Target, a cold-shock protein from Pseudomonadota: MIKGTVKWFNATKGFGFIQPDDGGKDAFVHISAVERAGISHLIEGQKIQFDLVTDGRSGKLSAENLKQVD

Starting nanobody, numbered sequentially along the chain: EVQLVESGGGVVQPGGSLRLSCAASGFTLSFAINYWYRQAAGIERELIASITSDGITLYVDSVKGRFTISRDNSENTMYLQMNSLRAEDTGLYYCASLRLYDGDDGNDFDFYWGQGTLVTVSS

The two are predicted to dock like this:
């Protein structure tokens, strides 16, 4: 599980990006992953843990299994 | 040239059903993340349903159990099946697509909107 900081999340568009704390590439996050984690919303600067999961059709990576920190 | 074209809107009585279509051209819909939005008078456009490229769906609480998003890859088209329609479902319905480029860069994406199709639920 990777620690990161929410770079931005647009609830109207239903996606955003998380910046890994270790300096890796920004991780795409879809609103469905936020809902599955039981999180009401993500805000810029929020600390969060996640796994990187490959989409089997597109081959793109996304953040899954989100956990709030603090 | 990328285009999203909605169709299927109309006037329907409460409790009725409609199926909206969103035909895509200029890109492969099934490799994008696709969305349905609606906009009622005096309200900001709101997300109502989404389907990821590998078929994971999301619905907002107000439409769960009544609306179904689906995709026909051979027609490069997605659909919104709307059942048990209510007066509060009246509005413009937009499809939208998110195309990600080169992995997980927070600036390497395009987001496309359709033109909207009007749904009116009235007795």
């Amino acid at each position: 599980m990777i620690k990161g900081t929410v770079k931005w999340f647009n609830a109207t568009k239903g996606f955003g990006f998380i910046q890994p704390d270790d300096g890796g590439k920004d991780a795409f996050v879809h609103i469905s992953a936020v809902e599955r984690a039981g999180i009401s919303h993500l805000i810029e600067g929020q600390k969060i843990q996640f796994d990187l999961v490959t989409d089997g059709r597109s081959g793109k990576l996304s953040a899954e299994n989100l956990k709030q920190v603090d | 040239e990328v285009q999203l074209v909605e169709s299927g809107g109309g006037v329907v009585q409460p409790g009725g059903s409609l199926r909206l279509s969103c035909a895509a051209s200029g890109f492969t819909l099934s490799f994008a993340i696709n969305y349905w939005y609606r906009q009622a008078a005096g309200i900001e456009r709101e997300l109502i349903a989404s389907i990821t490229s590998d078929g994971i769906t999301l619905y907002v609480d107000s439409v769960k159990g009544r609306f179904t998003i689906s995709r026909d890859n051979s027609e490069n088209t997605m659909y919104l099946q709307m059942n048990s329609l209510r007066a509060e479902d009246t509005g413009l319905y937009y499809c939208a697509s998110l195309r990600l480029y080169d992995g997980d860069d927070g600036n390497d994406f395009d987001f496309y909107w359709g033109q909207g199709t009007l749904v009116t639920v009235s007795s």

Every structure and binding outcome here comes from computation, not from experiment.

The first trial is D104S, in the binder's CDR3, where the aspartate only grazes target K25 and D26. The complex bearing D104S is likely no tighter or looser than that of the starting design, which remains the reference, the design to beat. Serine grazes the same pair, suggesting that this side chain contributes little.

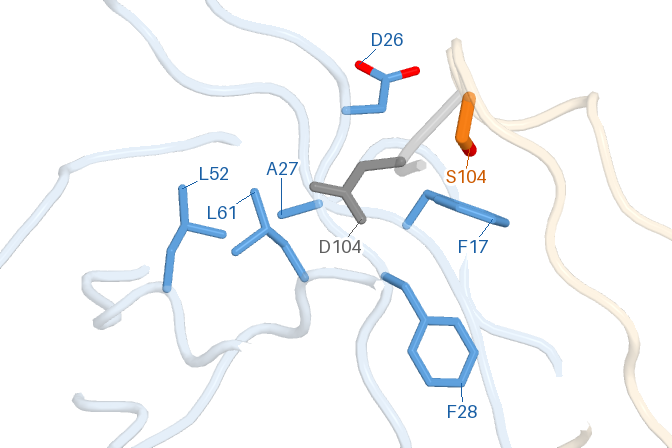
D104S near target F17, D26 and F28, with the old side chain gray, the new one orange and target residues blue. Each close-up shows one of several predicted models, with close polar atoms joined by dashes; the text follows the consensus of the predictions, so the two can differ.

Next door, D105Y replaces an aspartate that sits close to the like charge of target D26. The edit leaves the nanobody a stronger predicted binder and enters the reference. Tyrosine lies against target F17, F28, K60 and L61 and hydrogen-bonds to the L61 backbone. Binder L100 also reaches target F17, and binder D104 bonds to the backbone of target D26. Exchanging a repelled charge for a ring beside exposed aromatics plausibly explains the gain.

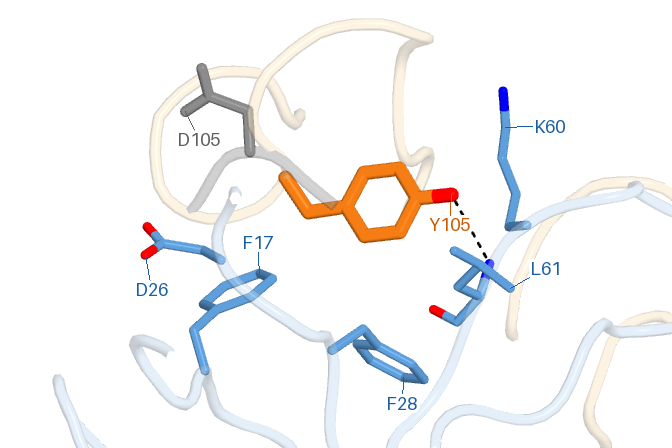
D105Y among target F17, D26, F28, K60 and L61.

N107D changes a CDR3 asparagine that hydrogen-bonds to target K7. One would expect this variant to bind more weakly than the reference. Despite its complementary charge, the aspartate hardly meets K7, and the salt bridge from binder K64 to target E35 disappears. Nearby target D26 may make this a poor place for an acid.

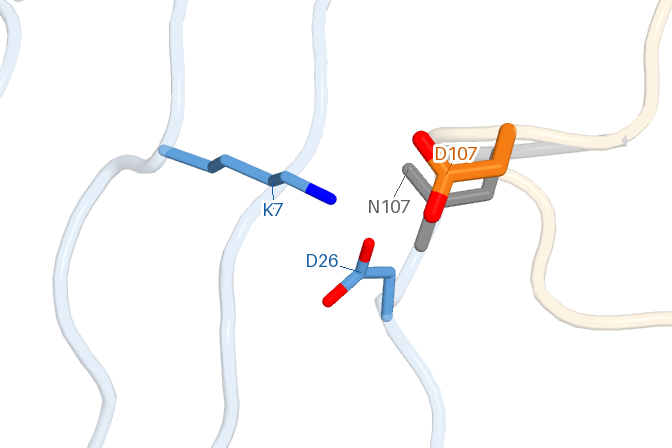
N107D beside target K7 and D26.

Y59R alters a CDR2 tyrosine in only faint contact with target E35. With Y59R, predicted binding weakens. Arginine finds no lasting partner, binder K64 loses its salt bridge, and binder S53 loses its bonds to target D55 and S58. The tyrosine may help support CDR2 without doing much at the interface itself.

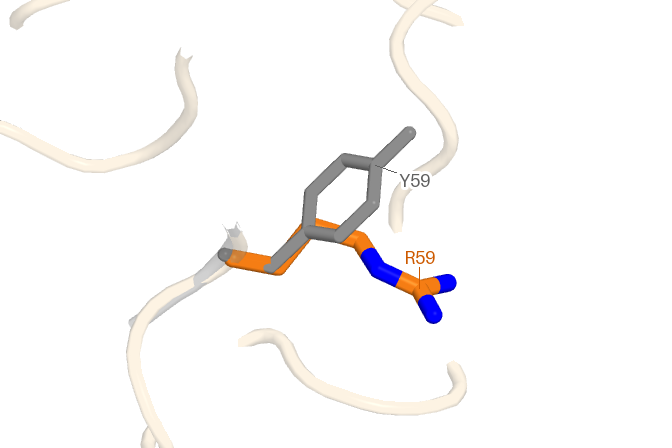
Y59R, with no target residue close enough to draw.

L58I+L100F changes two leucines: L58 in CDR2 rests on target I31 and S32, and L100 in CDR3 on target F17, F28 and K60. The resulting complex is likely far looser than with the reference. The variant cannot be placed reliably on the target, so there are no new contacts to interpret. Altered branching or added bulk could be responsible, and the pair does not separate them.

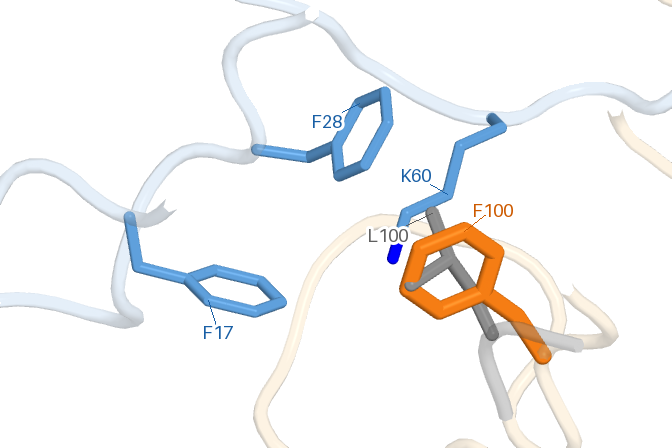
L100F with target F17, F28 and K60.

Y101L replaces a CDR3 tyrosine that just brushes target K60. It leaves the nanobody a weaker predicted binder. Leucine brushes K60 too, but binder L100 parts from target F17, and binder S53 and D104 lose bonds to the target backbone. The effect seems indirect, perhaps through loop shape.

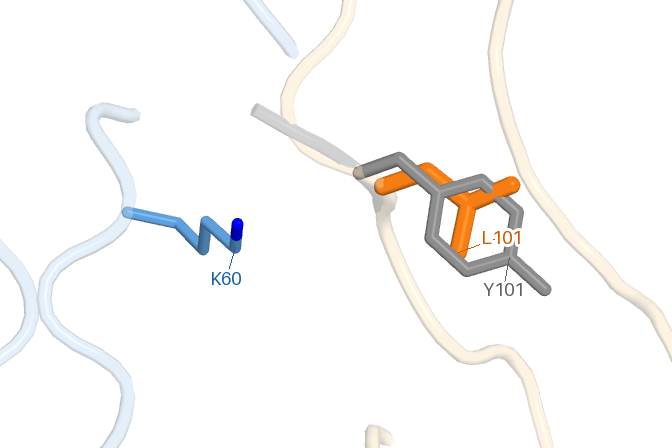
Y101L beside target K60.

G106R puts a long side chain on a CDR3 glycine lying at the fringe of target K7, F17 and D26. One would expect this variant to bind far more weakly than the reference. No dependable binding arrangement emerges. The loop may need glycine's small size or its unusual backbone freedom.

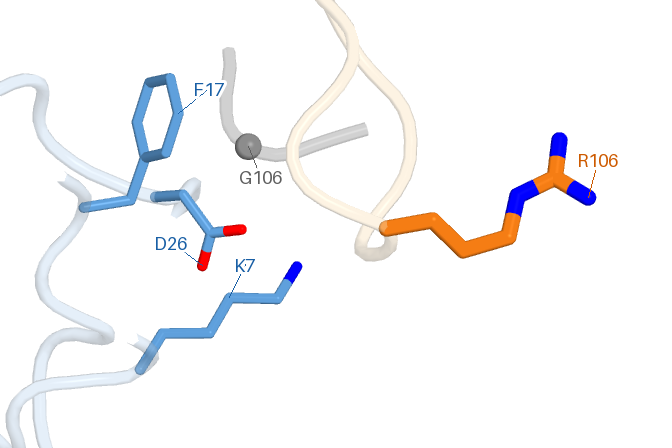
G106R laid onto the reference pose, with target K7, F17 and D26.

S53T adds a methyl group to a CDR2 serine that hydrogen-bonds to target D55 and the backbone of target S58. With S53T, modelled binding weakens. Threonine keeps the D55 bond but not the S58 bond, and the backbone of binder D54 lets go of target D55. A branched side chain may fit this turn poorly.

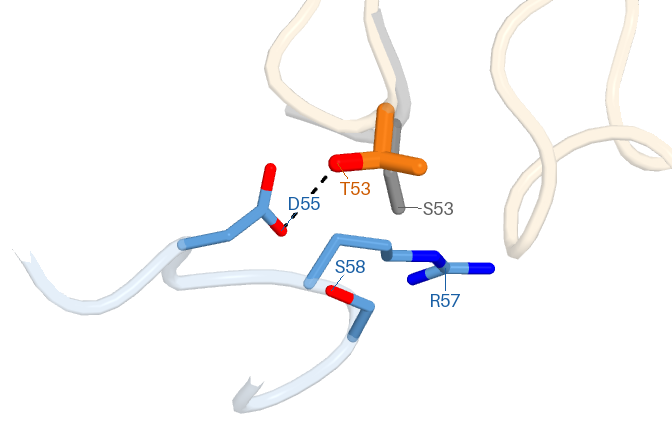
S53T with target D55, R57 and S58.

S50L replaces another CDR2 serine, this one hydrogen-bonded to target H30. The complex bearing S50L is likely much looser than with the reference, and its geometry is too uncertain to read. Leucine has no hydroxyl to offer the histidine and may also be too large for the space.

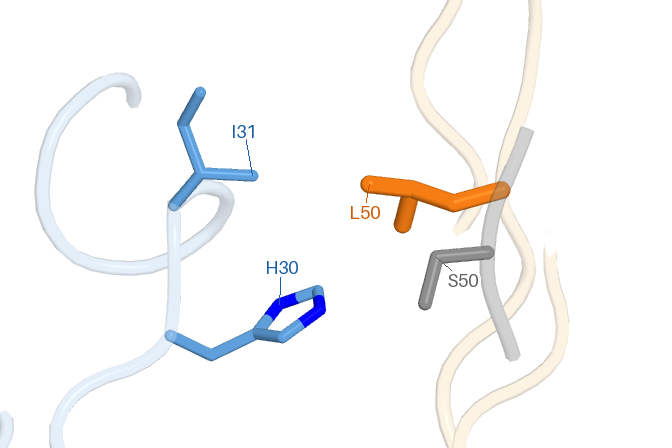
S50L near target H30 and I31.

L58Y+D104E revisits two positions. Binder L58 touches target I31 and S32, while binder D104 now leans on target K25 and D26, bonding to the D26 backbone but sitting near its negative charge. The pair leaves the nanobody a stronger predicted binder, and both edits join D105Y in the reference. Y58 extends across target I31, S32 and E35, whereas E104 only skims K25. CDR3 contacts also shift: binder Y105 pairs its backbone with that of target D26, and binder N107 takes over target F17 from L100 and Y105. Broader coverage of the target helix and reduced repulsion could both help, so neither edit gets sole credit.

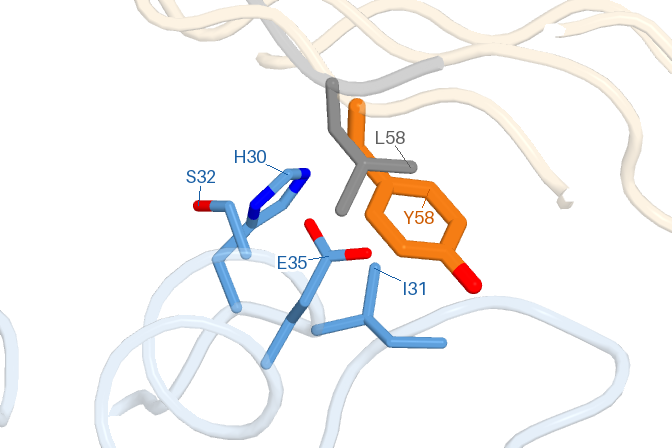
L58Y with target H30, I31, S32 and E35.

S53K+G103D changes the serine that bonds to target D55 and S58, along with a CDR3 glycine whose backbone bonds to target K25. One would expect this variant to bind more weakly than the reference. K53 forms a salt bridge with target D55 and D103 keeps the backbone bond, but binder D54 loses its hold on D55 and binder Y35 leaves target H30. The new salt bridge apparently fails to offset the losses, which either edit could cause.

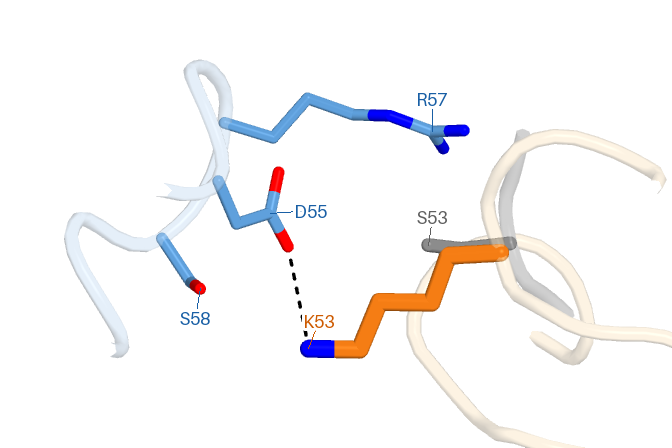
S53K with target D55, R57 and S58.

Y58W+L98Y enlarges both the tyrosine on the target helix and a CDR3 leucine seated on target F15 and F28. This complex is likely far looser than with the reference. No trustworthy placement is found for the binder. Crowding is a reasonable guess, though it cannot be assigned to one site.

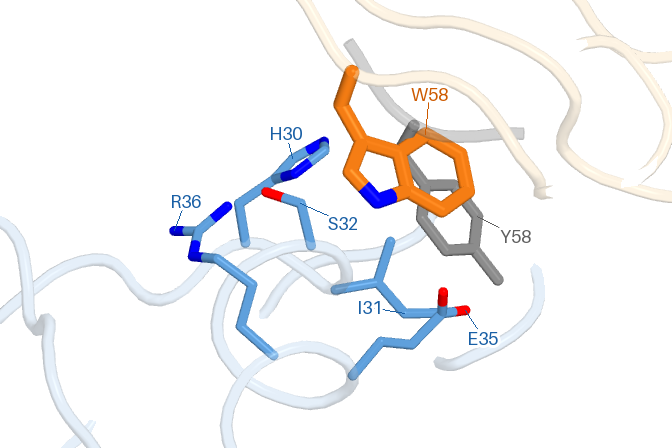
Y58W near target H30, I31, S32, E35 and R36.

S53T returns on the current reference, where the serine bonds to target D55 and S58. The edit leaves the nanobody a weaker predicted binder. Threonine holds D55 and touches target R57, but again loses S58, and binder D54 again loses its backbone bond to D55. The same pattern in two backgrounds strengthens the inference that this turn prefers a small residue.

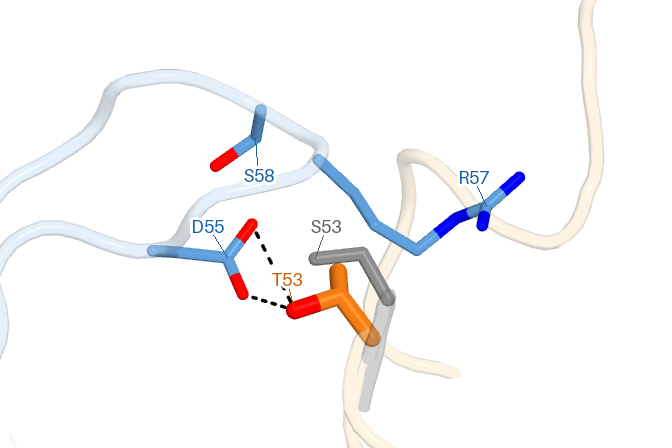
S53T beside target D55, R57 and S58.

S30W moves to CDR1, where the serine lies against target R57 and hydrogen-bonds to it. One would expect this variant to bind about as tightly as the reference, which stays unchanged. Tryptophan rests on R57 without the hydrogen bond, while the backbone of binder S53 gains one to that arginine. The exchanges may roughly cancel.

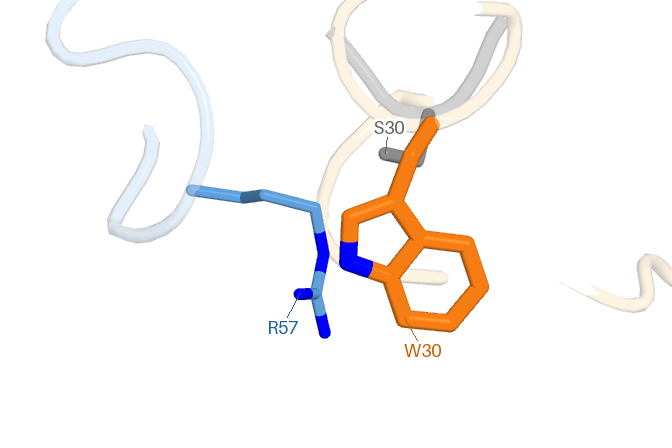
S30W beside target R57.

S30G instead strips away the serine side chain that contacts target R57. With S30G, predicted binding holds steady, and the reference keeps its serine. Glycine bonds to R57 through its backbone. Since glycine, serine and tryptophan fare alike, side-chain identity seems to matter little here.

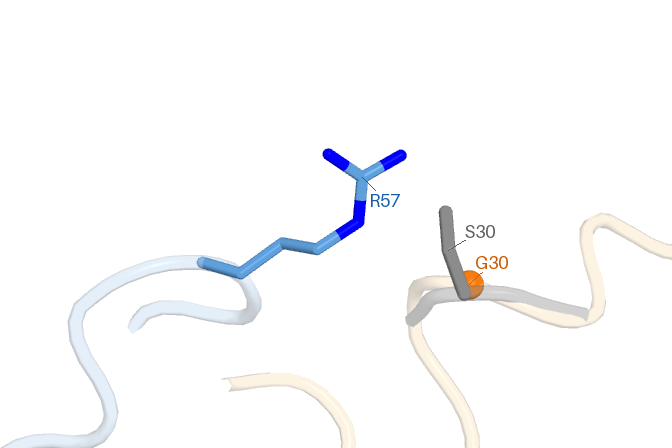
S30G beside target R57.

L100F+N107Y adds two rings to CDR3. Binder L100 contacts target F28 and K60, and binder N107 sits against target F17 and D26, hydrogen-bonding to the latter. The complex is likely much looser than with the reference. F100 keeps the leucine's partners, but Y107 shifts to target K25, K60 and the L61 backbone, and binder Y105 loses its backbone pairing with target D26. This suggests a disturbed loop. L100F has now appeared in two large setbacks, but never alone, so its share is unknown.

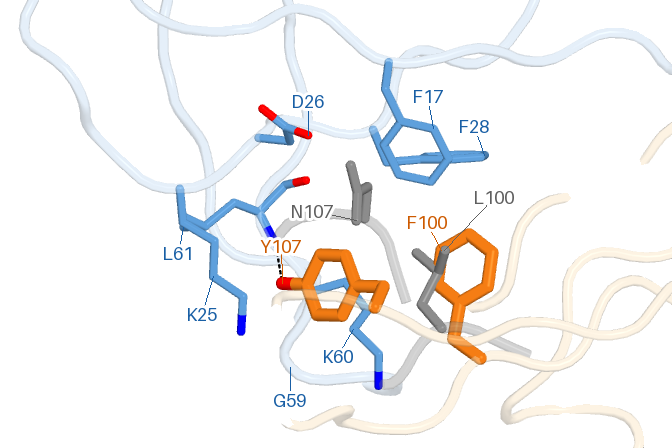
L100F+N107Y among target F17, K25, D26, F28, K60 and L61.

Y58R replaces the tyrosine spanning target I31, S32 and E35. It leaves the nanobody a far weaker predicted binder. Arginine touches the same residues and adds a salt bridge to E35, yet binder Y35, L47 and S50 lose their contacts with target G14, I31 and H30, respectively. A flexible, charged chain may unsettle this patch where a flat ring does not.

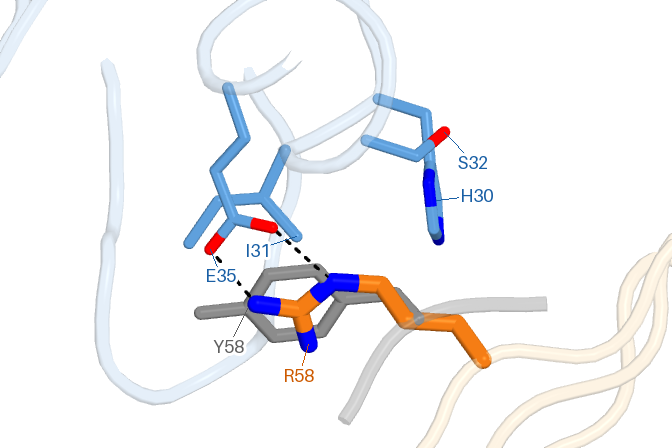
Y58R with target H30, I31, S32 and E35.

Y35Q changes a CDR1 tyrosine pressed against target G14 and H30. One would expect this variant to bind more tightly than the reference, and it becomes the new reference. Glutamine hydrogen-bonds to H30. Binder L47 and T52 give up contacts with target I31 and H30, while binder S30 gains a backbone bond to target R57 and binder S53 now uses its backbone to bond to target D55. A slimmer, polar partner may suit the histidine better and let neighbouring loops resettle.

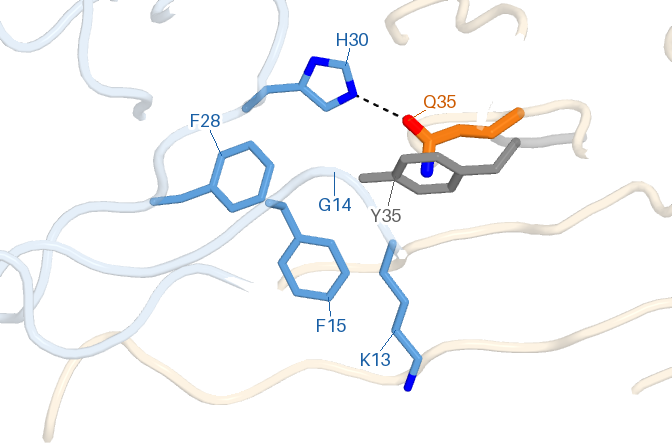
Y35Q with target K13, G14, F15, F28 and H30.

Y101V returns to the CDR3 tyrosine at the edge of target K60. With Y101V, computed binding weakens. Valine makes the same glancing contact, but binder G103 loses its backbone bond to target K25, and binder S53 loses contacts with target D55 and S58. Direct contacts explain neither this result nor that of Y101L, though both fit a role for tyrosine in shaping the loop.

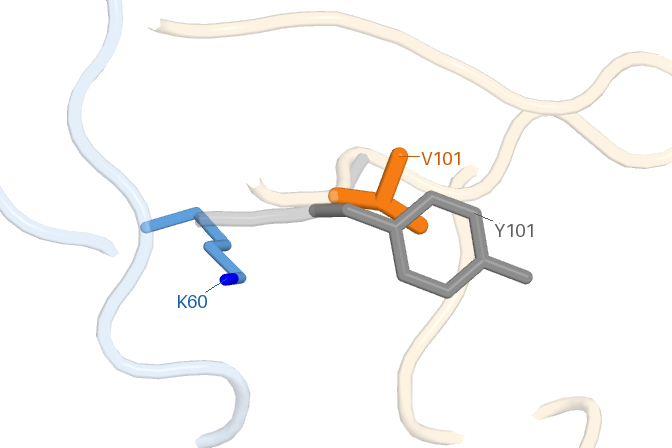
Y101V beside target K60.

The best design overall carries Y35Q+L58Y+D104E+D105Y and is predicted to bind far better than the start, with a confidently modelled interface.

Its sequence is: EVQLVESGGGVVQPGGSLRLSCAASGFTLSFAINQWYRQAAGIERELIASITSDGITYYVDSVKGRFTISRDNSENTMYLQMNSLRAEDTGLYYCASLRLYDGEYGNDFDFYWGQGTLVTVSS

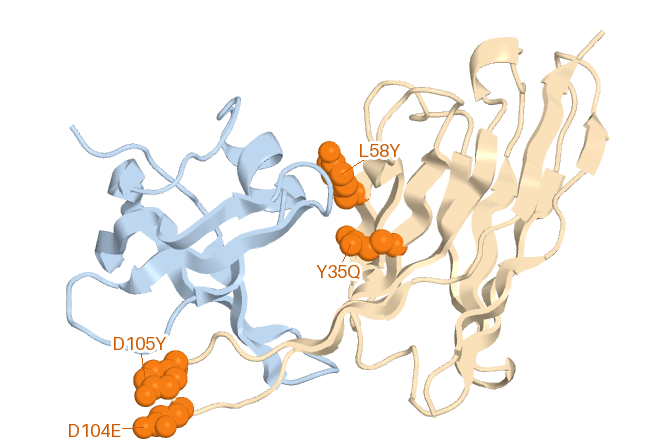
The whole final complex, with the target pale blue, the binder pale orange and side chains that differ from the start as orange spheres.

The predictions favor a binder that covers the target's exposed aromatics, W8, F15, F17 and F28, with hydrophobic side chains, here I33, L98, L100, F109 and F111. More bulk is not automatically useful: variants enlarging L98 or L100 fare much worse, although always with a second edit. Near target D26, the favored binder residues are tyrosine rather than aspartate at 105, glycine at 106 and neutral asparagine at 107. Binder Y101 is worth keeping despite its slight direct contact.

Around target H30, the predictions favor modestly sized polar residues, glutamine at binder 35 and serine at 50. On the adjoining target helix, the best design has tyrosine at binder 58, which arrives together with E104 and far outperforms arginine. The target loop from D55 to S58 is best met by serine at binder 53, with D54 keeping its backbone bond, while binder 30 tolerates very different sizes. The changes to avoid are bulk at binder 50, 53 and 106, aliphatic replacements at 101, and charges added merely because an opposite charge lies nearby. Against this target, both variants whose new side chain forms a salt bridge lose neighbouring contacts and are predicted to bind more weakly.